Mutating a minibinder against TraO

The target is the conjugal transfer protein TraO from Aquimarina.

Target sequence: MKKQHITLLIMLLVFCTVKSQYSNGVSGLIGYSKNGYSAMGNFHYYPDKNIGKYFEIGGYASFLKEKKTEYRIPIKIYTLNVGYFIKIPFISNNRNKSGLFSIGIGGVVGDESIDNSEIQLFDRESIVTRDGIIYGGYGAIEADVRINDHFSAIGRYTHFYHINSEIGENKFMIGLGLAFKF

Starting minibinder: DLAMVQMQIKMLKMIKKIFKKMLKIAKKMKKKLPPGGKSLASIMIEMIKFMIKAVKEMLKERKELEKELKKASN

The two are predicted to dock like this:
């Protein structure tokens, strides 16, 4: 009788814990970039449910104003990001899954638009197409602090290397946001 | 919970649609990139295709779970 009650309780606990395991995440972040602000939206796929490794597909938008003596030039950046992340073995806290640190790298393709008043009036397809396309890579460090079974608070530093950029190849985002896991 | 599974199905369908749009954008951008950028874009495109396949499998699993939960509620 005692063993049957213990066995039933263990089965109930296992059943409940299986319900709470998830292999996906979506997140949204807003943040700071040099001379502007930025936003990022990501999807994470965990092929191994122990969440030690995951793939990322995401979109990034940045709205910057480069300083000049008397005015600022608006710059818009939109990128598609695809990457791969792992836990940092000596920093991650796995005891209660209350907080995780990840590091990742990935590829970037996107568009960088410089908004001068006269350029907007005389937009030419060939000029914008070649000068506006950027590509390269990124590295990121992300902290994920569990709030409950499905939600986490996210802090992230992303460093971009954008080849063919008019305003500089190295860019960054420091962001905060939320993740939903399912 | 049936309501949670139904919400997850809706989210995965939206995510799949978004990924297919991202795939089209990545292919369009690849045509405009120099050779080094074309190689990078190709790798990214294959990863997006892999993720679309993963979402399709997850949708299949969630729809089967939905059917089981509906039977249990009858």
């Amino acid at each position: 009788m005692k063993k049957q009650h213990i066995t039933l309780l263990i089965m109930l606990l296992v059943f409940c814990t299986v319900k709470s395991q998830y292999s996906n995440g979506v997140s949204g972040l807003i943040g700071y970039s040099k001379n502007g602000y930025s936003a990022m939206g990501n999807f994470h796929y965990y092929p191994d449910k122990n969440i030690g490794k995951y793939f990322e597909i995401g979109g990034y938008a940045s709205f910057l104003k480069e300083k000049k003596t008397e005015y600022r030039i608006p710059i818009k950046i939109y990128t598609l990001n695809v990457g791969y992340f792992i836990k940092i073995p000596f920093i991650s806290n796995n005891r209660n899954k209350s907080g995780l640190f990840s590091i990742g790298i990935g590829g970037v393709v996107g568009d960088e638009s410089i908004d001068n008043s006269e350029i907007q009036l005389f937009d030419r397809e060939s000029i914008v197409t070649r000068d506006g396309i950027i590509y390269g890579g990124y590295g990121a460090i992300e902290a994920d602090v569990r709030i409950n079974d499905h939600f986490s608070a996210i802090g992230r530093y992303t460093h971009f290397y954008h080849i063919n950029s008019e305003i500089g190849e190295n860019k960054f985002m420091i962001g905060l946001g939320l993740a939903f896991k399912f | 919970d049936l309501a949670m599974v139904q919400m997850q199905i809706k989210m995965l369908k939206m995510i799949k649609k978004i990924f297919k749009k991202m795939l089209k954008i990545a292919k369009k951008m690849k045509k405009k990139l120099p050779p080094g950028g074309k190689s990078l874009a190709s790798i990214m495109i294959e990863m997006i295709k892999f993720m679309i396949k993963a979402v399709k499998e997850m949708l299949k699993e969630r729809k089967e779970l939905e059917k089981e939960l509906k039977k249990a509620s009858n």

All structures and binding effects here come from computer predictions, and none is an experimental finding.

The first trial changes methionine 29 to glutamate in the binder's first helix, where the methionine rests on target Val109 and Gly110. Is predicted binding better or worse? Far worse, and the starting sequence remains the working design. The variant has no reliable pose, probably because a charge is costly to bury against this nonpolar patch.

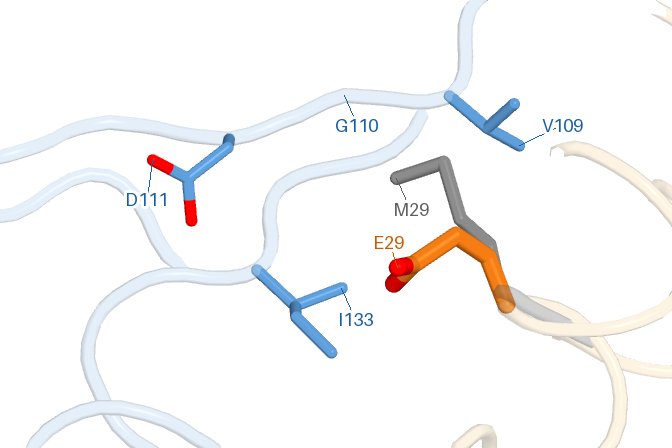
Methionine 29 to glutamate, overlaid on the earlier pose near Val109, Gly110, Asp111 and Ile133, with the old side chain gray, the new one orange and target residues blue. These views use one predicted model apiece and draw its polar contacts as dashes; some don't hold up in repeat predictions, and the text doesn't count them.

How does methionine 29 to leucine look at the same Val109 and Gly110 patch? Unremarkable: predicted binding is about unchanged, so methionine stays. Leucine touches target Val109 and Ile133, while binder Ile25 replaces Met44 as a partner of target Leu80. One medium-sized hydrophobic side chain seems to stand in for another.

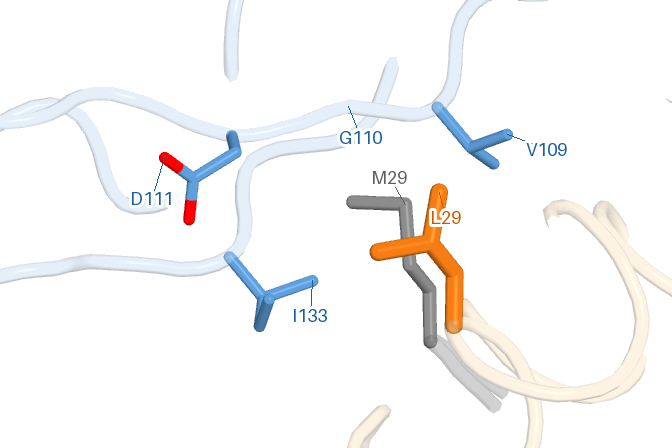
Methionine 29 to leucine, with target Val109, Gly110, Asp111 and Ile133.

Binder Leu33, in the loop between the helices, lies against target Ile133 and Tyr135. Is leucine 33 to aspartate a gain, a loss or neutral? A large predicted loss, and it is dropped. No dependable pose emerges; a short, charged side chain presumably cannot cover these hydrophobic neighbors as leucine does.

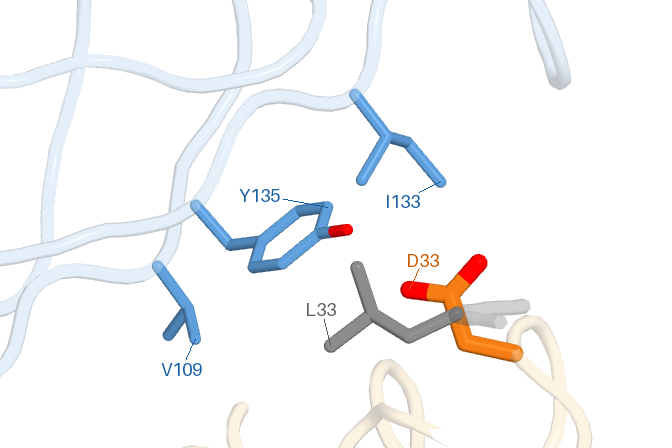
Leucine 33 to aspartate, overlaid on the earlier pose near target Val109, Ile133 and Tyr135.

Back over target Val109 and Gly110, does methionine 29 to glutamine bind worse than the working design? Yes, much worse in the prediction, and it is discarded. The binder's placement becomes uncertain. Glutamine is neutral and close to methionine in size, so polarity, even without charge, appears to suit this patch poorly.

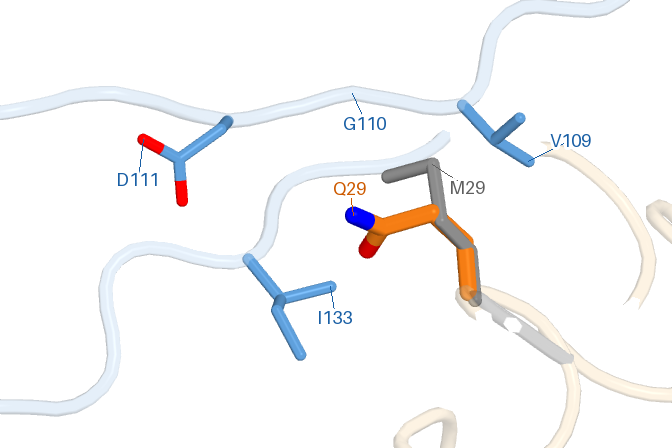
Methionine 29 to glutamine, with target Val109, Gly110, Asp111 and Ile133.

Binder Ser73, at the end of the second helix, has no lasting contact with the target. Does serine 73 to histidine make a better binder? No, it is predicted to be about the same, and serine stays. Histidine finds no partner either, which likely explains the indifference.

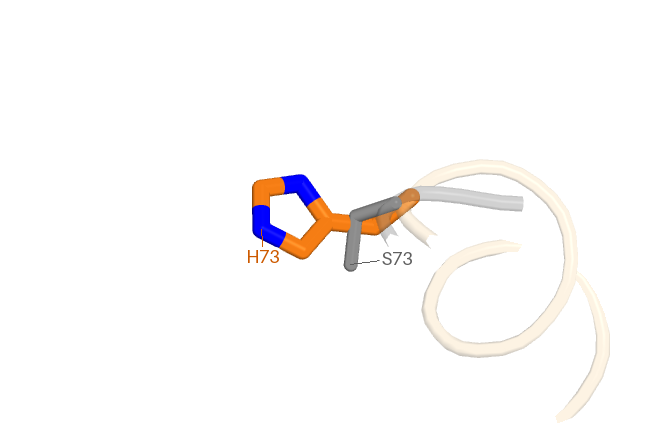
Serine 73 to histidine, with no target residue near enough to show.

Met44, in the binder's second helix, spreads over target Leu80, Asn81, Val82, Gly107, Val108 and Val109. Does methionine 44 to proline improve or weaken binding? Predicted binding drops sharply, so the mutation is rejected. There is no trustworthy pose. Proline lacks the reach to cover these strands and probably disrupts the helix too.

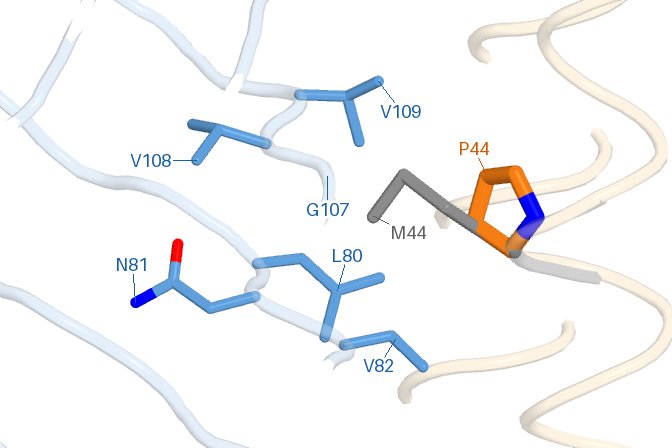
Methionine 44 to proline, overlaid on the earlier pose near target Leu80 to Val82 and Gly107 to Val109.

Farther along that helix, Met51 nestles among target Phe43, Tyr45, Phe55 and Ile57. How does methionine 51 to valine look? Poor: modelled binding deteriorates, and methionine is retained. The pose is uncertain. Valine is hydrophobic but short and branched, so it may leave a gap in this largely aromatic cluster.

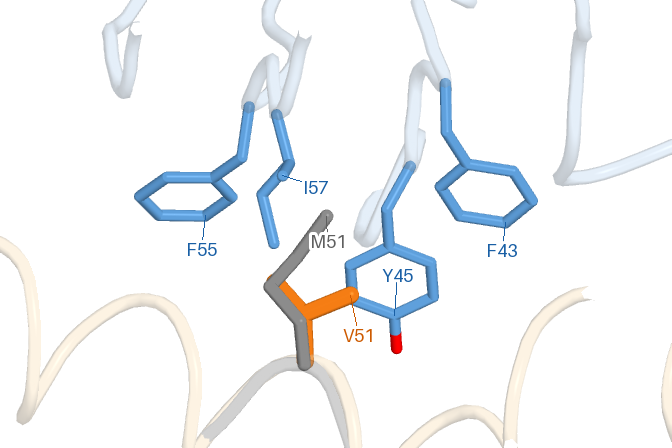
Methionine 51 to valine, overlaid on the earlier pose near target Phe43, Tyr45, Phe55 and Ile57.

The next trial changes methionine 44 to tryptophan, at the binder's contact with target Leu80 to Val82 and Gly107 to Val109. Gain, loss or neutral? A large computed loss, so Met44 stays. With no convincing pose to inspect, a plausible reading is that rigid rings cannot fit where a flexible chain lies close to the strands.

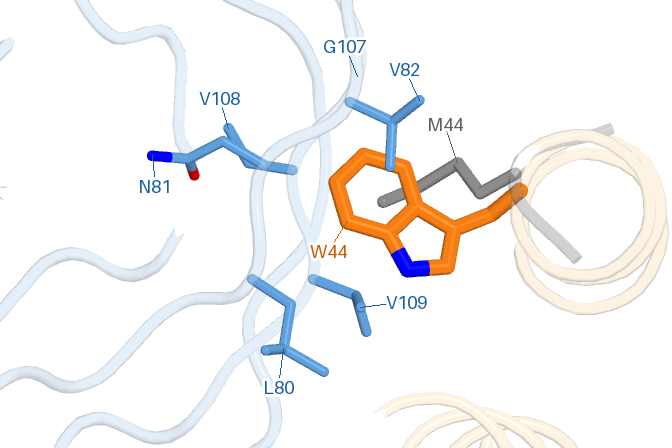
Methionine 44 to tryptophan, with target Leu80 to Val82 and Gly107 to Val109.

Is methionine 51 to tryptophan, at the site lined by target Phe43, Tyr45, Phe55 and Ile57, worse than the working design? Yes, far worse by prediction, and it is set aside. Again the binder cannot be placed reliably. Together with valine, this suggests a site that needs methionine's length but has little room for bulk.

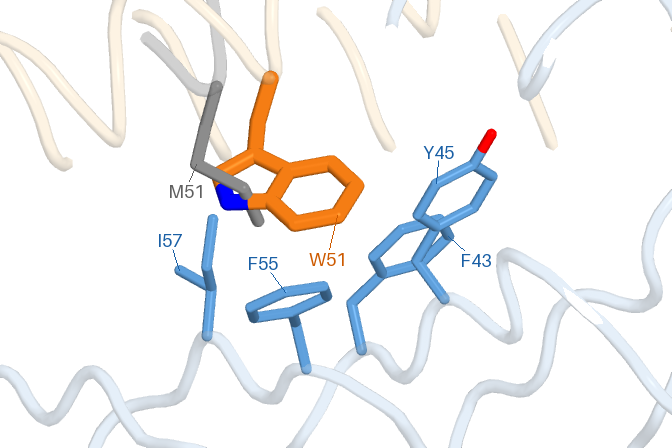
Methionine 51 to tryptophan, with target Phe43, Tyr45, Phe55 and Ile57.

Does methionine 29 to tryptophan, over target Val109 and Gly110, make a better binder? Yes, it is predicted to be far better and becomes the working design. Tryptophan keeps both contacts and extends to target Leu80, Asp111 and Ile133. Binder Ile25 also meets Leu80, while Met44 loses it and Phe50 loses target Phe55. Gly110 has no side chain, which probably leaves room for a broad ring to lie flat and bury more nonpolar surface.

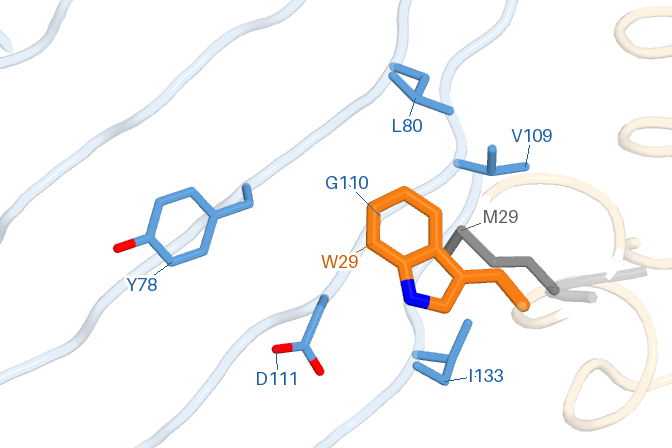
Methionine 29 to tryptophan, with target Tyr78, Leu80, Val109, Gly110, Asp111 and Ile133.

Binder Trp29 now spans target Leu80, Val109 to Asp111, and Ile133. Does tryptophan 29 to isoleucine bind better or worse? Worse in the model, so tryptophan stays. Isoleucine reaches only Val109, and added contact between binder Ile48 and target Val82 does not compensate. Breadth seems to matter here as well as hydrophobicity.

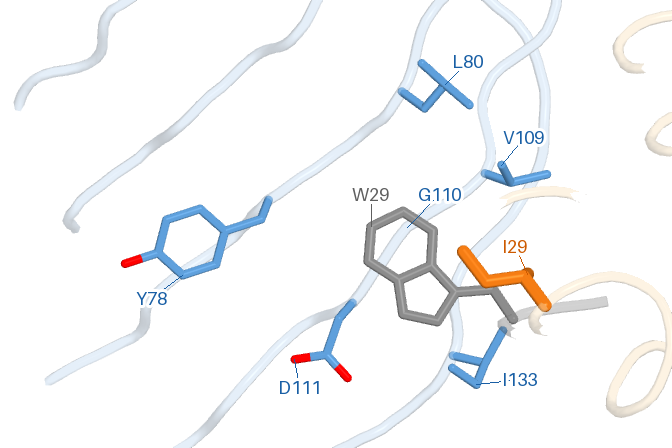
Tryptophan 29 to isoleucine, with target Tyr78, Leu80, Val109, Gly110, Asp111 and Ile133.

Ala26, in the binder's first helix, only grazes target Leu80. How does alanine 26 to glutamate look? Promising: predicted binding improves, and the mutation joins the working design. Glutamate leans on target Val109, which binder Leu33 now touches too. Its hydrocarbon stem may supply packing that alanine cannot, though the contacts reveal no role for the charge.

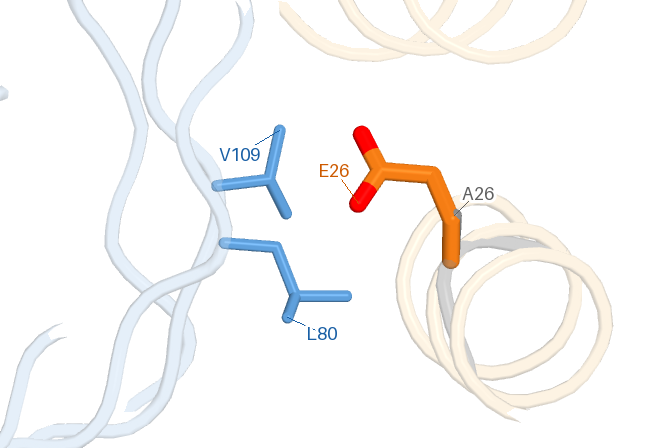
Alanine 26 to glutamate near target Leu80 and Val109, with the old binder overlaid on the new pose.

Binder Leu33 now sits against target Val109, Ile133 and Tyr135. Is leucine 33 to tryptophan a gain, a loss or neutral? A large predicted loss, so leucine remains. No pose is well supported. Given the aspartate result, this loop position seems to need both a nonpolar side chain and a moderate size.

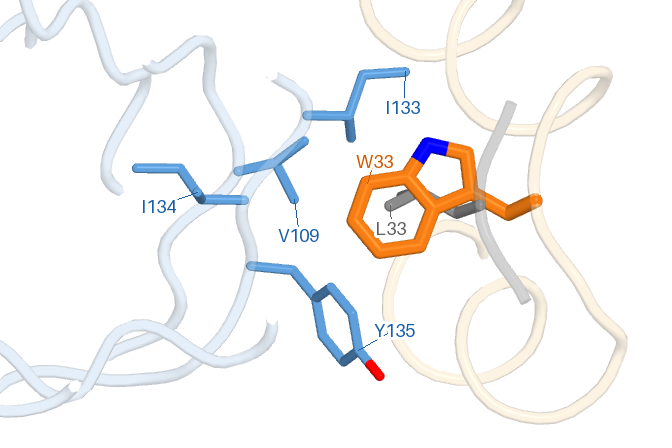
Leucine 33 to tryptophan, with target Val109, Ile133, Ile134 and Tyr135.

In the working design, Phe50 of the second helix touches target Tyr45 and Phe55. Is phenylalanine 50 to valine worse? No, predicted binding is roughly equivalent, and phenylalanine stays. Valine keeps no consistent target contact, so the ring's packing apparently adds little, perhaps because binder Met51 covers the same residues.

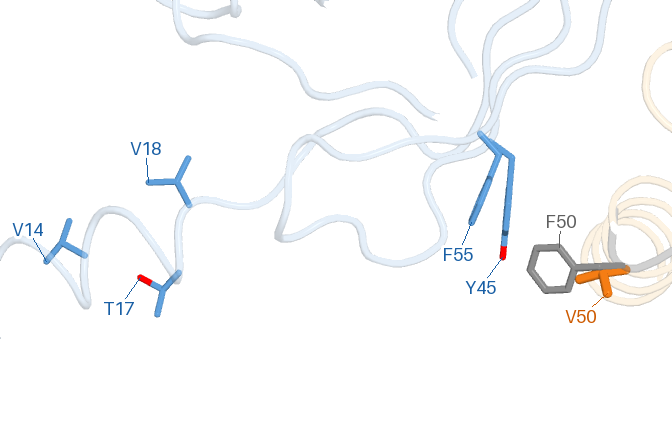
Phenylalanine 50 to valine, with target Val14, Thr17, Val18, Tyr45 and Phe55.

Ser39, early in the binder's second helix, just brushes target Lys3. Does serine 39 to threonine make a better binder? No, the prediction is much the same, and the mutation is not kept. Threonine has no stable target contact, and the original one was probably too marginal to matter.

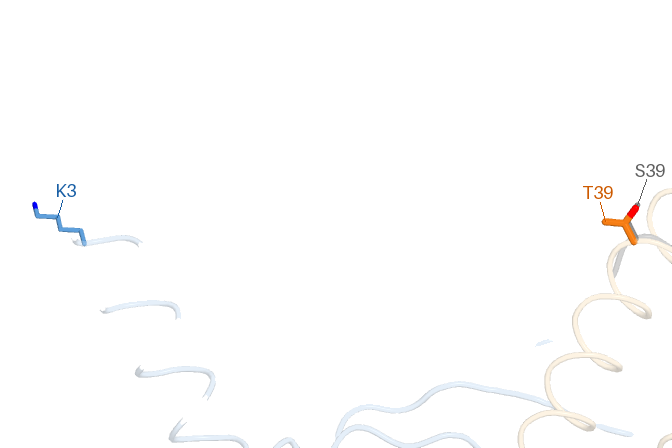
Serine 39 to threonine, with target Lys3.

Met58, in the binder's second helix, rests on target Tyr22, Asn24 and Tyr45. Does methionine 58 to glutamine bind better or worse? Better; predicted binding improves, and the working design takes this mutation. Glutamine trades that packing for a hydrogen bond to Asn24. Its amide likely suits this polar neighbor better than methionine does.

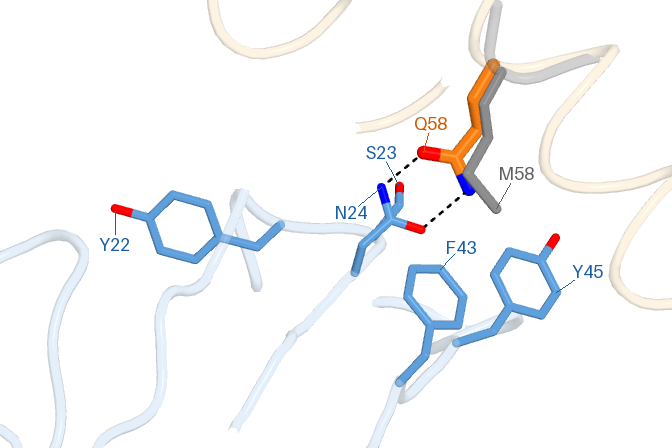
Methionine 58 to glutamine, with target Tyr22, Ser23, Asn24, Phe43 and Tyr45.

Lys21, in the binder's first helix, makes no persistent target contact. How does lysine 21 to isoleucine look? Unremarkable, with computed binding about unchanged, so lysine stays. Isoleucine does not engage the target either, and added hydrophobicity presumably earns nothing without a surface to meet.

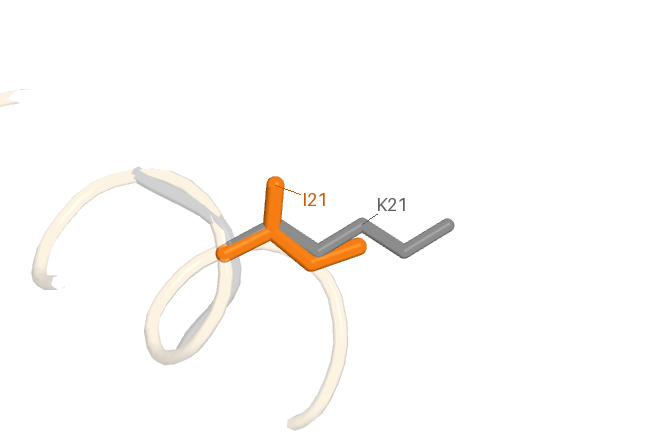
Lysine 21 to isoleucine, with no target residue near enough to show.

The best design combines methionine 29 to tryptophan, alanine 26 to glutamate and methionine 58 to glutamine. It has a confidently modelled interface and is predicted to bind far better than the starting design.

Final minibinder: DLAMVQMQIKMLKMIKKIFKKMLKIEKKWKKKLPPGGKSLASIMIEMIKFMIKAVKEQLKERKELEKELKKASN

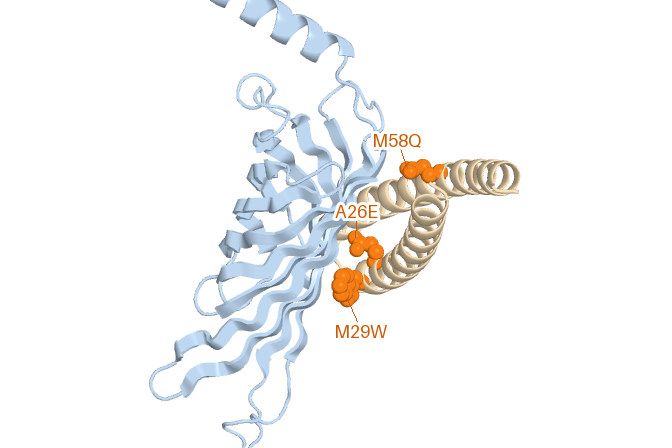
The final complex, with the target pale blue, the binder pale orange and the side chains that differ from the start as orange spheres.

Against TraO, the predictions favor hydrophobic side chains sized to each patch of its strands. Binder position 29 does best with a broad aromatic ring over target Val109 and Gly110, reaching Leu80 and Ile133. Position 33 favors leucine against target Ile133 and Tyr135. Positions 44 and 51 favor long, flexible methionines, one across target Val82 and Gly107 to Val109, the other among Phe43, Tyr45, Phe55 and Ile57. Binder Met7, Met11, Ile15 and Phe19 extend the nonpolar contact to target Phe180, Phe182 and Phe43, although no trial tests them.

Polar residues are favored in particular places: glutamine at binder position 58, where it can hydrogen bond to target Asn24, and glutamate at 26, beside target Val109. The mutations tried at 21, 39, 50 and 73 make little predicted difference. The predictions argue against glutamate or glutamine at 29, aspartate at 33, proline at 44, valine at 51, and tryptophan at 33, 44 or 51, where extra bulk seems not to fit.